# Reading the interface between a nanobody and FlgN

The target was FlgN from Lachnospiraceae, a member of a family of flagellar export chaperones. The site considered here was mostly helical, with both nonpolar and charged side chains.

Target sequence: MENREEFLTEVLRRVQRNYVHMVEIERLTKDMGASLSRNDRESVELLLKMRGEEMDQAGEVRQEIRTILEAVDEEERKKFRSWLNGENTYEPDSFEARKITELSKQTQQVLNRTISLDKVLNSKVAGKESYYQATS

Starting binder, a nanobody of 118 residues: QVQLVESGGGLVQPGGSLRLSCAASGFMFRGFYMIWVRQAPGKGPEWIANISRSGKIYRDDSTKGRFTISRDNAKNTLYLQMTSLKPEDTALYYCARLSLFGYAIDYRGPGTQVTVSS

Co-folded model of the target and the binder:
């Protein structure tokens, strides 16, 4: 495959950007929890909007990765997907491939933590939604 | 606990219109992508449309623009406006919430039956 290193570099840049968005989403989720505990409704609404914007941007970055993979040969694409899944099915054979694999693992850890935090938020909202259900 | 409750289904003649509603509670509704899905007897589920947190609409072209998804974040309610209904639109219609990152449906309602027949 011609320009393999350029493809890897472009994927790595986007994996890095996605990771940064995921870390910010986690931070915003934590801040929403704190604001809910204070009954600070204005901050919760602002943080919810900010988190949604980060999620939308992360989705765009992931779509860009898919577009890059469409231009990669099928055999190489299997390797890129393995590394993007944080798997060792194919041994990473360059700095970029190793970094993609490492960041993808870290991103999965951030995603898992954020999902757990969001479930706690649902519990806090459900308590408040109980009040609304009683009045409607 | 997350709840989604659909209403507005029923029997309607071909060419008719229906507006389905989905009342949401137990989560911060405006922070989630929401989706309408239908399932006819003996067939797999068919997504119809989803609507982003900001109100951007994504839909399967199979309804040819006859169905419009919308949301009212102040009322925690999702809507599906259906027009020019055809017998092939007969199905159980249910709303669902996409998971936090949008990869899968994580909660759905029991659905409301729409039957289009003369």
């Amino acid at each position: 495959m011609e320009n393999r290193e350029e493809f890897l570099t472009e994927v790595l840049r986007r994996v890095q950007r996605n990771y940064v968005h995921m870390v910010e989403i986690e931070r915003l989720t934590k801040d929403m929890g704190a604001s809910l505990s204070r009954n600070d409704r204005e901050s919760v609404e602002l943080l919810l909007k900010m988190r949604g914007e980060e999620m939308d941007q992360a989705g765009e970055v992931r779509q860009e990765i898919r577009t890059i993979l469409e231009a990669v040969d099928e055999e190489e694409r299997k390797k890129f997907r393995s590394w993007l899944n944080g798997e060792n099915t194919y041994e990473p054979d360059s700095f970029e491939a190793r970094k993609i694999t490492e960041l993808s693992k870290q991103t999965q850890q951030v995603l898992n933590r954020t999902i757990s935090l969001d479930k706690v938020l649902n519990s806090k909202v459900a308590g408040k939604e109980s009040y609304y259900q009683a009045t409607s | 606990q997350v709840q989604l409750v659909e209403s507005g289904g029923g029997l309607v003649q071909p060419g008719g219109s229906l507006r389905l509603s989905c009342a949401a509670s137990g989560f911060m509704f405006r922070g989630f992508y929401m989706i309408w899905v239908r399932q006819a007897p003996g067939k797999g589920p068919e997504w119809i449309a989803n609507i982003s947190r900001s109100g951007k609409i994504y839909r399967d072209d199979s309804t040819k623009g006859r169905f419009t998804i919308s949301r009212d974040n102040a009322k925690n309610t999702l809507y599906l406006q259906m027009t020019s209904l055809k017998p092939e639109d007969t199905a159980l219609y249910y709303c669902a919430r996409l998971s936090l990152f949008g990869y899968a449906i994580d909660y759905r309602g029991p659905g409301t039956q729409v039957t289009v027949s003369s």

Numbering runs sequentially along each chain and follows no antibody scheme. All structures and outcomes were computed predictions about the interface, and none was measured. Each candidate was built from and compared with the reference, meaning the best design up to that point. The first reference was the starting nanobody, which could not be placed reliably on FlgN.

## 1. Leu100Gln and Tyr103Asn

The verdict on Leu100Gln with Tyr103Asn was reduced predicted binding. Both put polar amides in place of larger or greasier groups in CDR3, the binder's third antigen-binding loop. Neither design had a trustworthy pose, so no particular contact could be blamed.

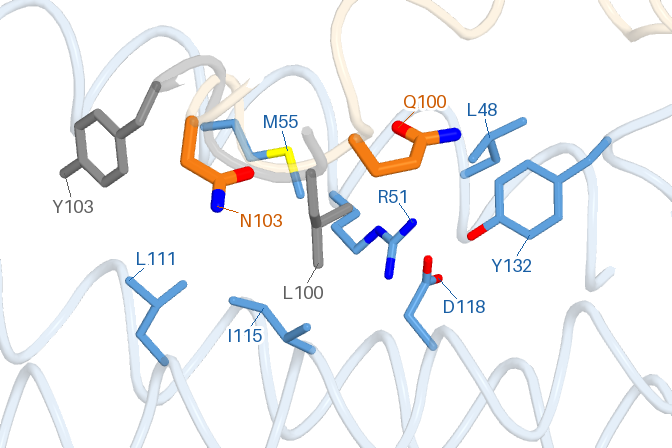
Leu100Gln and Tyr103Asn, with old side chains in gray, new ones in orange, and target residues including Arg51, Met55 and Leu111 in blue. Only one of the repeated predictions is pictured each time, with dashes for its possible hydrogen bonds; the discussion ignores those that don't recur across predictions.

## 2. Met28Arg

It seemed that Met28Arg left predicted affinity lower. A flexible, nonpolar side chain in CDR1 became a positively charged one, which is generally harder to bury. The binder's placement stayed uncertain, leaving the cause unknown.

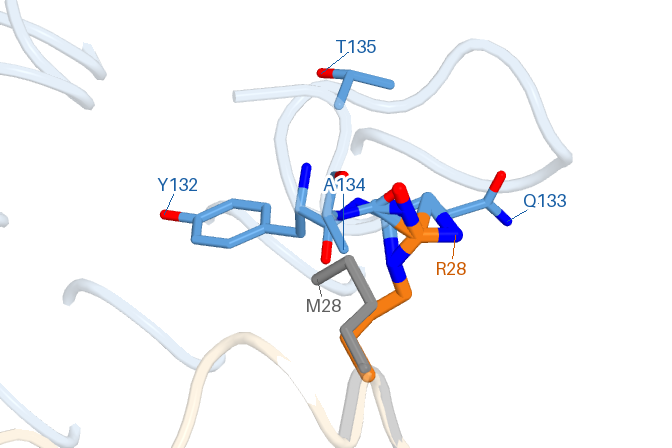
Met28Arg with target Tyr132, Gln133 and Ala134, the old binder laid onto the new pose.

## 3. Met28Val, Arg53Lys and Leu100Lys

In the candidate carrying Met28Val, Arg53Lys and Leu100Lys, modelled binding was weaker than in the reference. The substitutions shortened a CDR1 side chain, kept a positive charge in CDR2 and added one in CDR3. No dependable pose emerged, and their effects could not be separated.

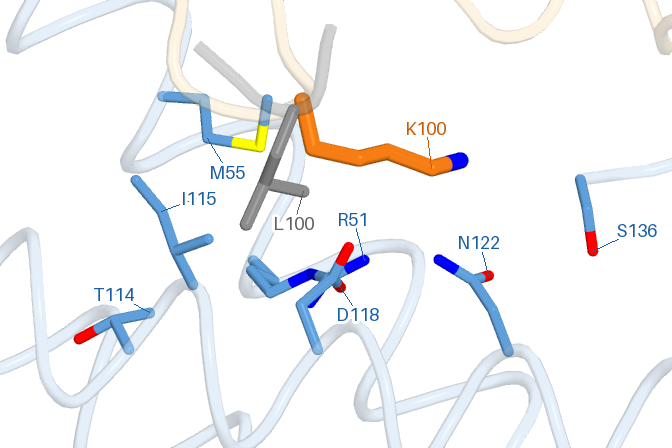
Leu100Lys with target Arg51, Met55, Ile115 and Asp118.

## 4. Leu100Tyr

Incorporating Leu100Tyr was predicted to reduce affinity. Tyrosine retained nonpolar surface in CDR3, but as a larger, flat ring tipped with a hydroxyl. The complex was too uncertain to show whether size or polarity mattered.

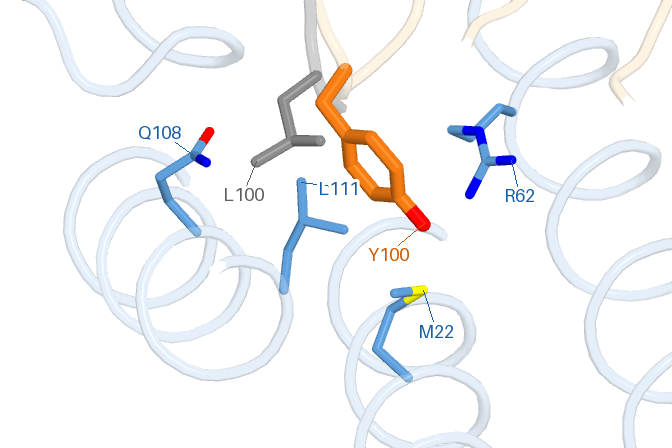
Leu100Tyr with target Met22, Arg62 and Leu111, the old binder laid onto the new pose.

## 5. Gly31Ile and Tyr103Ile

For Gly31Ile with Tyr103Ile, the computed verdict was poorer binding. Branched side chains replaced a flexible glycine in CDR1 and an aromatic ring in CDR3. Either might have altered loop shape, but there were no reliable contacts to consult.

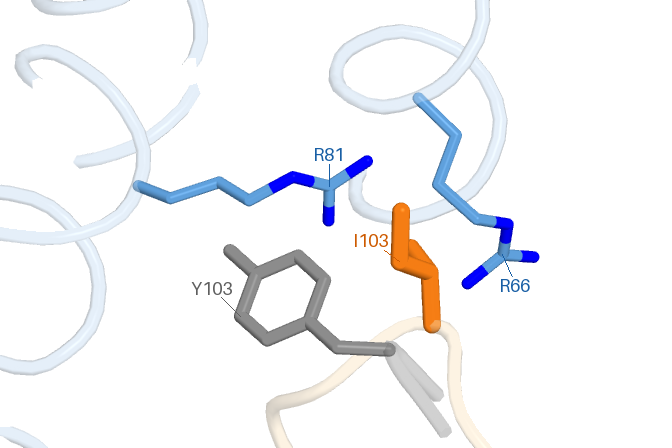
Tyr103Ile with target Arg66 and Arg81, the old binder laid onto the new pose.

## 6. Met28Tyr

Met28Tyr appeared to leave modelled affinity lower, again without a settled pose. Both arginine and tyrosine had now fared worse than methionine here, suggesting that this CDR1 position suited a slimmer, nonpolar side chain.

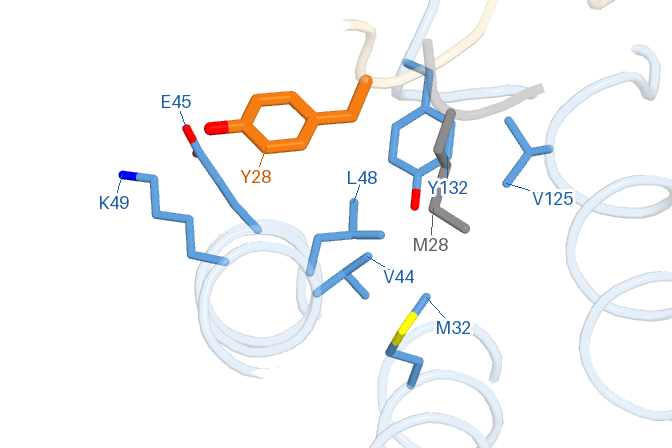
Met28Tyr with target Val44, Leu48, Val125 and Tyr132.

## 7. Arg53Lys

With Arg53Lys alone, the predicted hold on FlgN was weaker than the reference's. Lysine preserved the charge but lacked arginine's broad, hydrogen-bonding guanidinium group. Charge alone was perhaps insufficient at this CDR2 position, though no credible pose was available to confirm it.

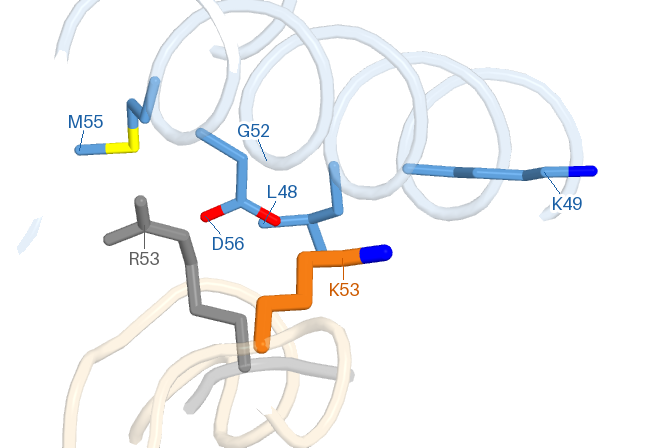
Arg53Lys with target Gly52, Met55 and Asp56.

## 8. Leu100Tyr and Tyr103Asn

Introducing Leu100Tyr and Tyr103Asn together reduced computed affinity. In effect, the pair moved an aromatic ring to an earlier point in CDR3. The nanobody still had no clear placement, so contacts offered no explanation.

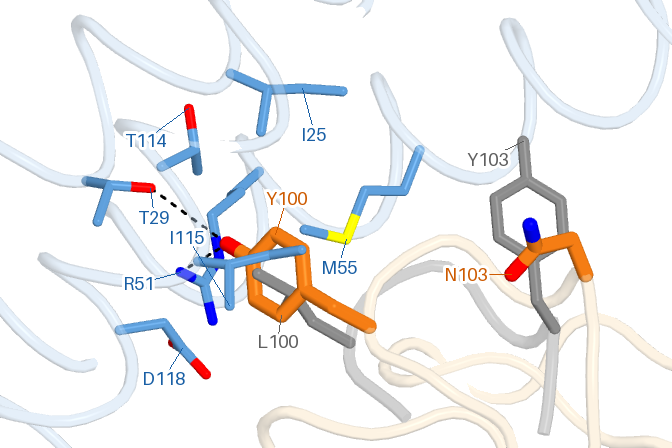
Leu100Tyr and Tyr103Asn with target Ile25, Arg51, Met55 and Ile115.

## 9. Gly31Tyr

The verdict on Gly31Tyr was a fall in predicted binding. Glycine allows backbone shapes and close approaches that bulky residues resist, and CDR1 may have needed that freedom. With the pose unresolved, this remained a conjecture.

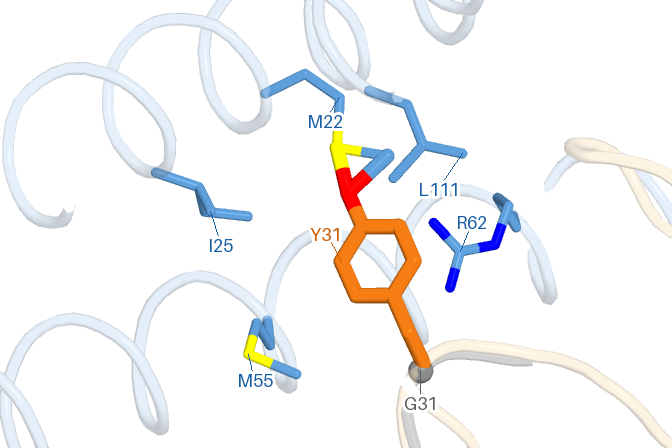
Gly31Tyr with target Met22, Ile25 and Met55, the old binder laid onto the new pose.

## 10. Phe27Gly, Arg97Asn and Leu100Asp

Phe27Gly, Arg97Asn and Leu100Asp together seemed to leave expected affinity lower. CDR1 lost an aromatic ring, while CDR3 lost a positive charge and gained a negative one. No convincing complex distinguished among these possible causes, and the starting nanobody remained the reference.

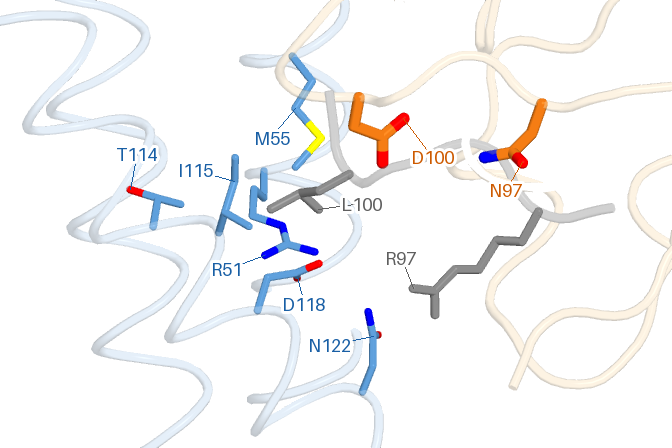
Leu100Asp and Arg97Asn with target Arg51, Asp118 and Asn122.

## 11. Arg30Tyr and Phe32Tyr

In the candidate with Arg30Tyr and Phe32Tyr, predicted binding was far stronger than in the reference. The nanobody now had a well-defined pose. In CDR1, Tyr30 rested against target Leu48, while Tyr32 lay against target Asp118 and hydrogen-bonded to target Arg51, Asp118 and Asn122.

Tyrosine differs from phenylalanine only by a hydroxyl, which can both donate and accept hydrogen bonds, a plausible fit for this polar patch. Because the substitutions arrived together, neither could take sole credit. Both were carried forward in the new reference.

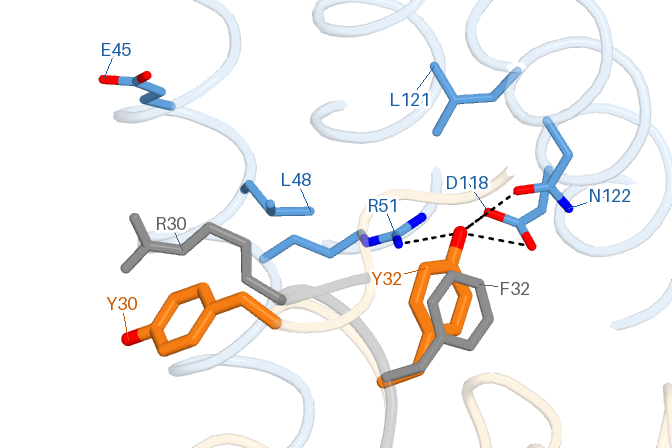
Arg30Tyr and Phe32Tyr with target Leu48, Arg51, Asp118 and Asn122.

## 12. Tyr32Phe, Arg53Leu and Phe101Pro

Incorporating Tyr32Phe, Arg53Leu and Phe101Pro sharply reduced predicted affinity, and the pose became unreliable. In the reference, binder Arg53 had formed a salt bridge with target Asp56 and leaned on target Gly52, hydrogen-bonding to its backbone. Binder Phe101, in CDR3, had covered target Met22, Ile25, Leu111 and Thr114, with a backbone hydrogen bond to target Arg62.

The candidate thus gave up a hydroxyl, a charge and an aromatic ring that had all faced the target. Disturbing every loop at once probably explained the size of the loss, but concealed each substitution's share.

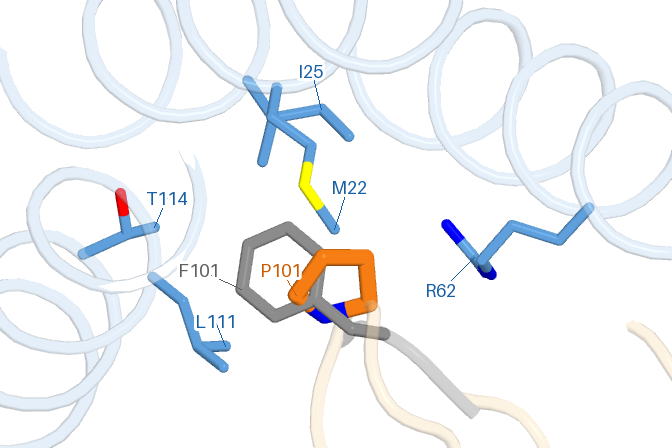
Phe101Pro with target Met22, Ile25, Arg62 and Leu111, the candidate laid onto the earlier design's pose.

## 13. Tyr30Arg, Ser99Pro and Phe101Pro

The verdict on Tyr30Arg, Ser99Pro and Phe101Pro was improved predicted binding. The restored Arg30 still lay against target Leu48, and added a salt bridge to Glu45, contact with Ala134 and a hydrogen bond to the backbone of Tyr132. Binder Pro99 met target Ile115, whereas serine had made no lasting contact.

Binder Pro101 gave up phenylalanine's contacts and settled on target Met55. Meanwhile, binder Leu100 left target Arg51, Met55 and Asp118 for Met22, Leu111 and Thr114, taking over much of the vacated surface. Prolines restrict the backbone, so they may have favored this arrangement of CDR3. All three substitutions entered the reference, their separate contributions unknown.

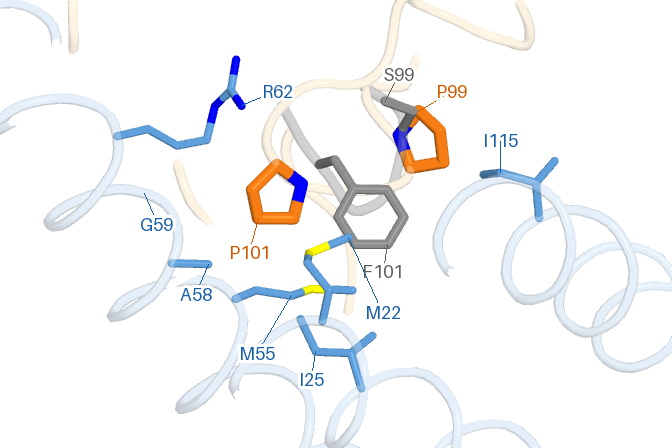
Phe101Pro and Ser99Pro with target Met22, Ile25, Met55 and Ile115.

## 14. Tyr32Phe, Pro101Phe and Tyr103Asp

It seemed that Tyr32Phe, Pro101Phe and Tyr103Asp left computed affinity lower. Without the hydroxyl, binder Phe32 only grazed target Arg51 and Asp118. Binder Phe101 exchanged target Met55 for Met22, Ile25, Val110, Leu111 and Thr114, while binder Leu100 returned to target Arg51 and Met55. Binder Asp103 traded tyrosine's contact with target Leu111 for salt bridges to Arg62 and Arg66.

Elsewhere, binder Met28 lost target Val44, and binder Arg30 lost target Tyr132 and Ala134. The loosening of CDR1 may have outweighed the attractive new CDR3 contacts. The reference stood.

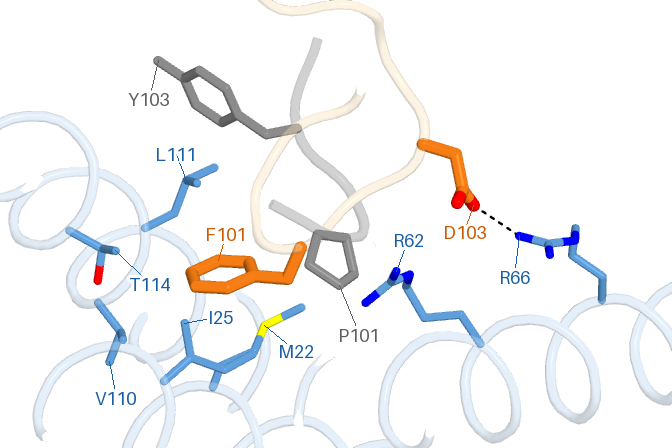
Pro101Phe and Tyr103Asp with target Met22, Arg62, Arg66 and Leu111.

## 15. Tyr33Arg

In the Tyr33Arg candidate, modelled binding was stronger than in the reference. This CDR1 tyrosine had hydrogen-bonded to target Asp56, yet arginine made no persistent contact with FlgN. Binder Pro101 gained target Ile25, while binder Met28 and Leu100 lost target Tyr132 and Met22, respectively.

These contacts did not readily explain the gain. Longer-range attraction to Asp56 or a small adjustment of the loops was possible. Arg33 was carried forward.

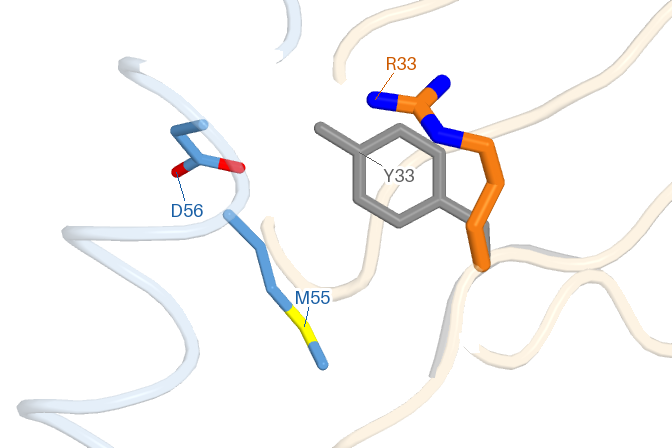
Tyr33Arg with target Met55 and Asp56.

## 16. Tyr32Ala, Ser54Asp and Arg97His

Introducing Tyr32Ala, Ser54Asp and Arg97His greatly reduced expected affinity and left no dependable pose. Alanine could not supply tyrosine's hydrogen bonds to target Arg51 and Asp118. Histidine, shorter and usually neutral, replaced a CDR3 arginine that had formed a salt bridge with target Asp118 and a hydrogen bond with Asn122.

In CDR2, Ser54 had only brushed target Asp56, and aspartate there risked repulsion. Losing partners for Asp118 was a plausible cause, although no substitution was tested alone.

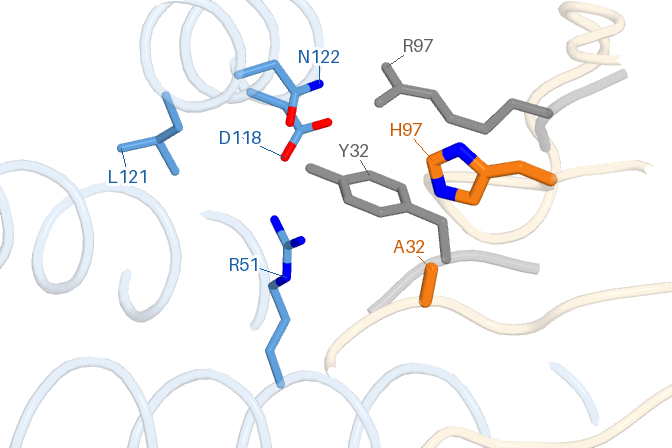
Tyr32Ala and Arg97His with target Arg51, Asp118, Leu121 and Asn122.

## 17. Gly26Tyr and Gly31Gln

For Gly26Tyr with Gly31Gln, the verdict was much weaker predicted binding. The backbone of binder Gly26 had hydrogen-bonded to target Glu129, whereas tyrosine merely skimmed target Ala126. Binder Gln31 pressed against target Leu48, where glycine had lightly touched Leu48, Arg51 and Met55.

The losses spread: binder Val2 left target Asn122, binder Met28 left target Val44, and binder Arg30 lost its salt bridge to target Glu45. Replacing the glycines may have distorted CDR1, consistent with the earlier results for larger residues at position 31. Neither substitution was kept.

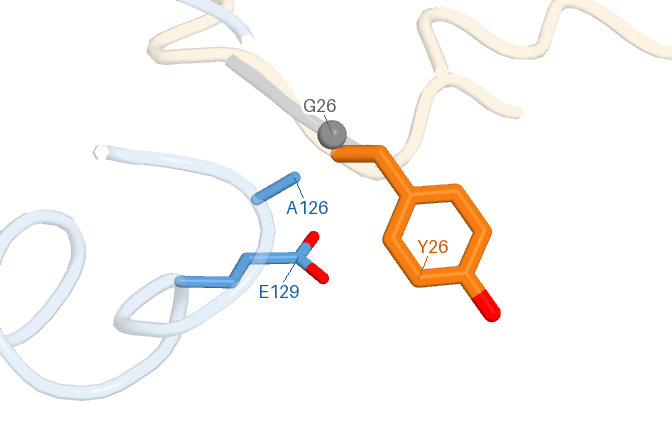
Gly26Tyr with target Ala126 and Glu129.

## 18. Asp106Tyr

Asp106Tyr appeared to leave predicted affinity far lower. This CDR3 aspartate had sat near target Asp118, an apparently unfavorable pairing of like charges, and tyrosine found no stable partner on FlgN. Binder Tyr32 shifted its packing from target Asp118 to Arg51, and binder Arg33 gained a salt bridge to target Asp56. Binder Arg30, however, lost target Tyr132 and Ala134.

The local contacts did not account for so large a loss. Asp106 may have supported the nanobody's own loop structure, and it was retained.

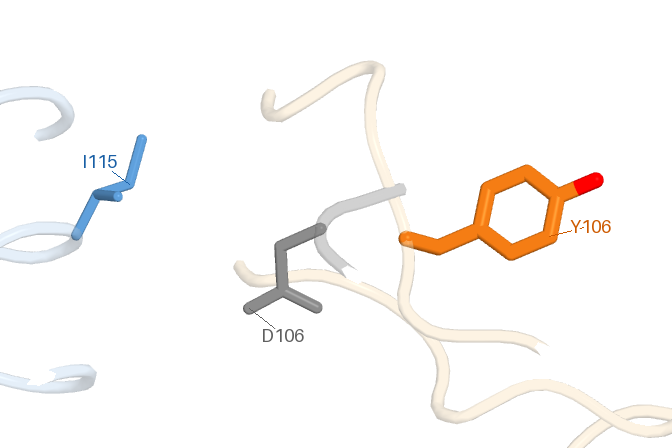
Asp106Tyr with target Ile115.

## The best design and what FlgN favored

Candidate 15 was the best overall, with a confidently modelled interface and far better predicted binding than the start. It carried Phe32Tyr, Tyr33Arg, Ser99Pro and Phe101Pro, position 30 having returned to arginine.

Final sequence: QVQLVESGGGLVQPGGSLRLSCAASGFMFRGYRMIWVRQAPGKGPEWIANISRSGKIYRDDSTKGRFTISRDNAKNTLYLQMTSLKPEDTALYYCARLPLPGYAIDYRGPGTQVTVSS

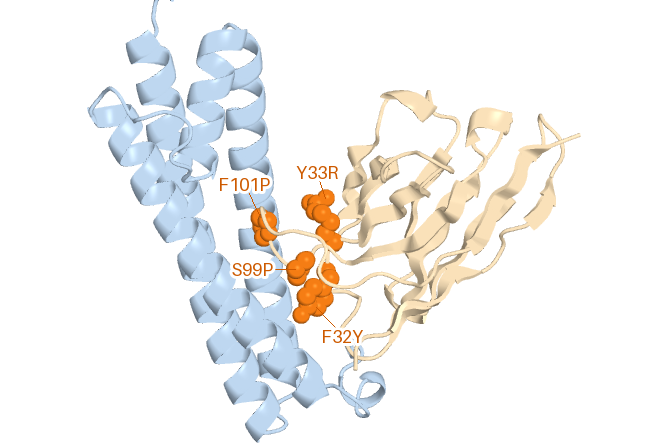
The whole final complex, with the target in pale blue, the binder in pale orange and side chains that differ from the start as orange spheres.

The predictions favored a polar anchor around target Asp118: a hydroxyl-bearing ring at binder position 32, also reaching target Arg51, and an arginine at 97, also reaching target Asn122. Arginines at binder positions 30 and 53 paired with target Glu45 and Asp56. Arginine was also preferred at 33, for reasons the contacts left open.

Nonpolar side chains carried much of the rest. Binder Met28 lay against target Val44, Leu48 and Val125. In CDR3, Pro99, Leu100 and Tyr103 covered the patch around target Leu111 and Ile115, while binder Pro101 met target Met22, Ile25, Met55 and Ala58.

The predictions argued against enlarging the glycines at binder positions 26 and 31, removing the hydroxyl at 32, or placing polar or charged residues at 28 and 100, although much of that evidence came from combined substitutions or uncertain poses. They also favored keeping Asp106 over tyrosine, despite its like-charged neighbor on the target.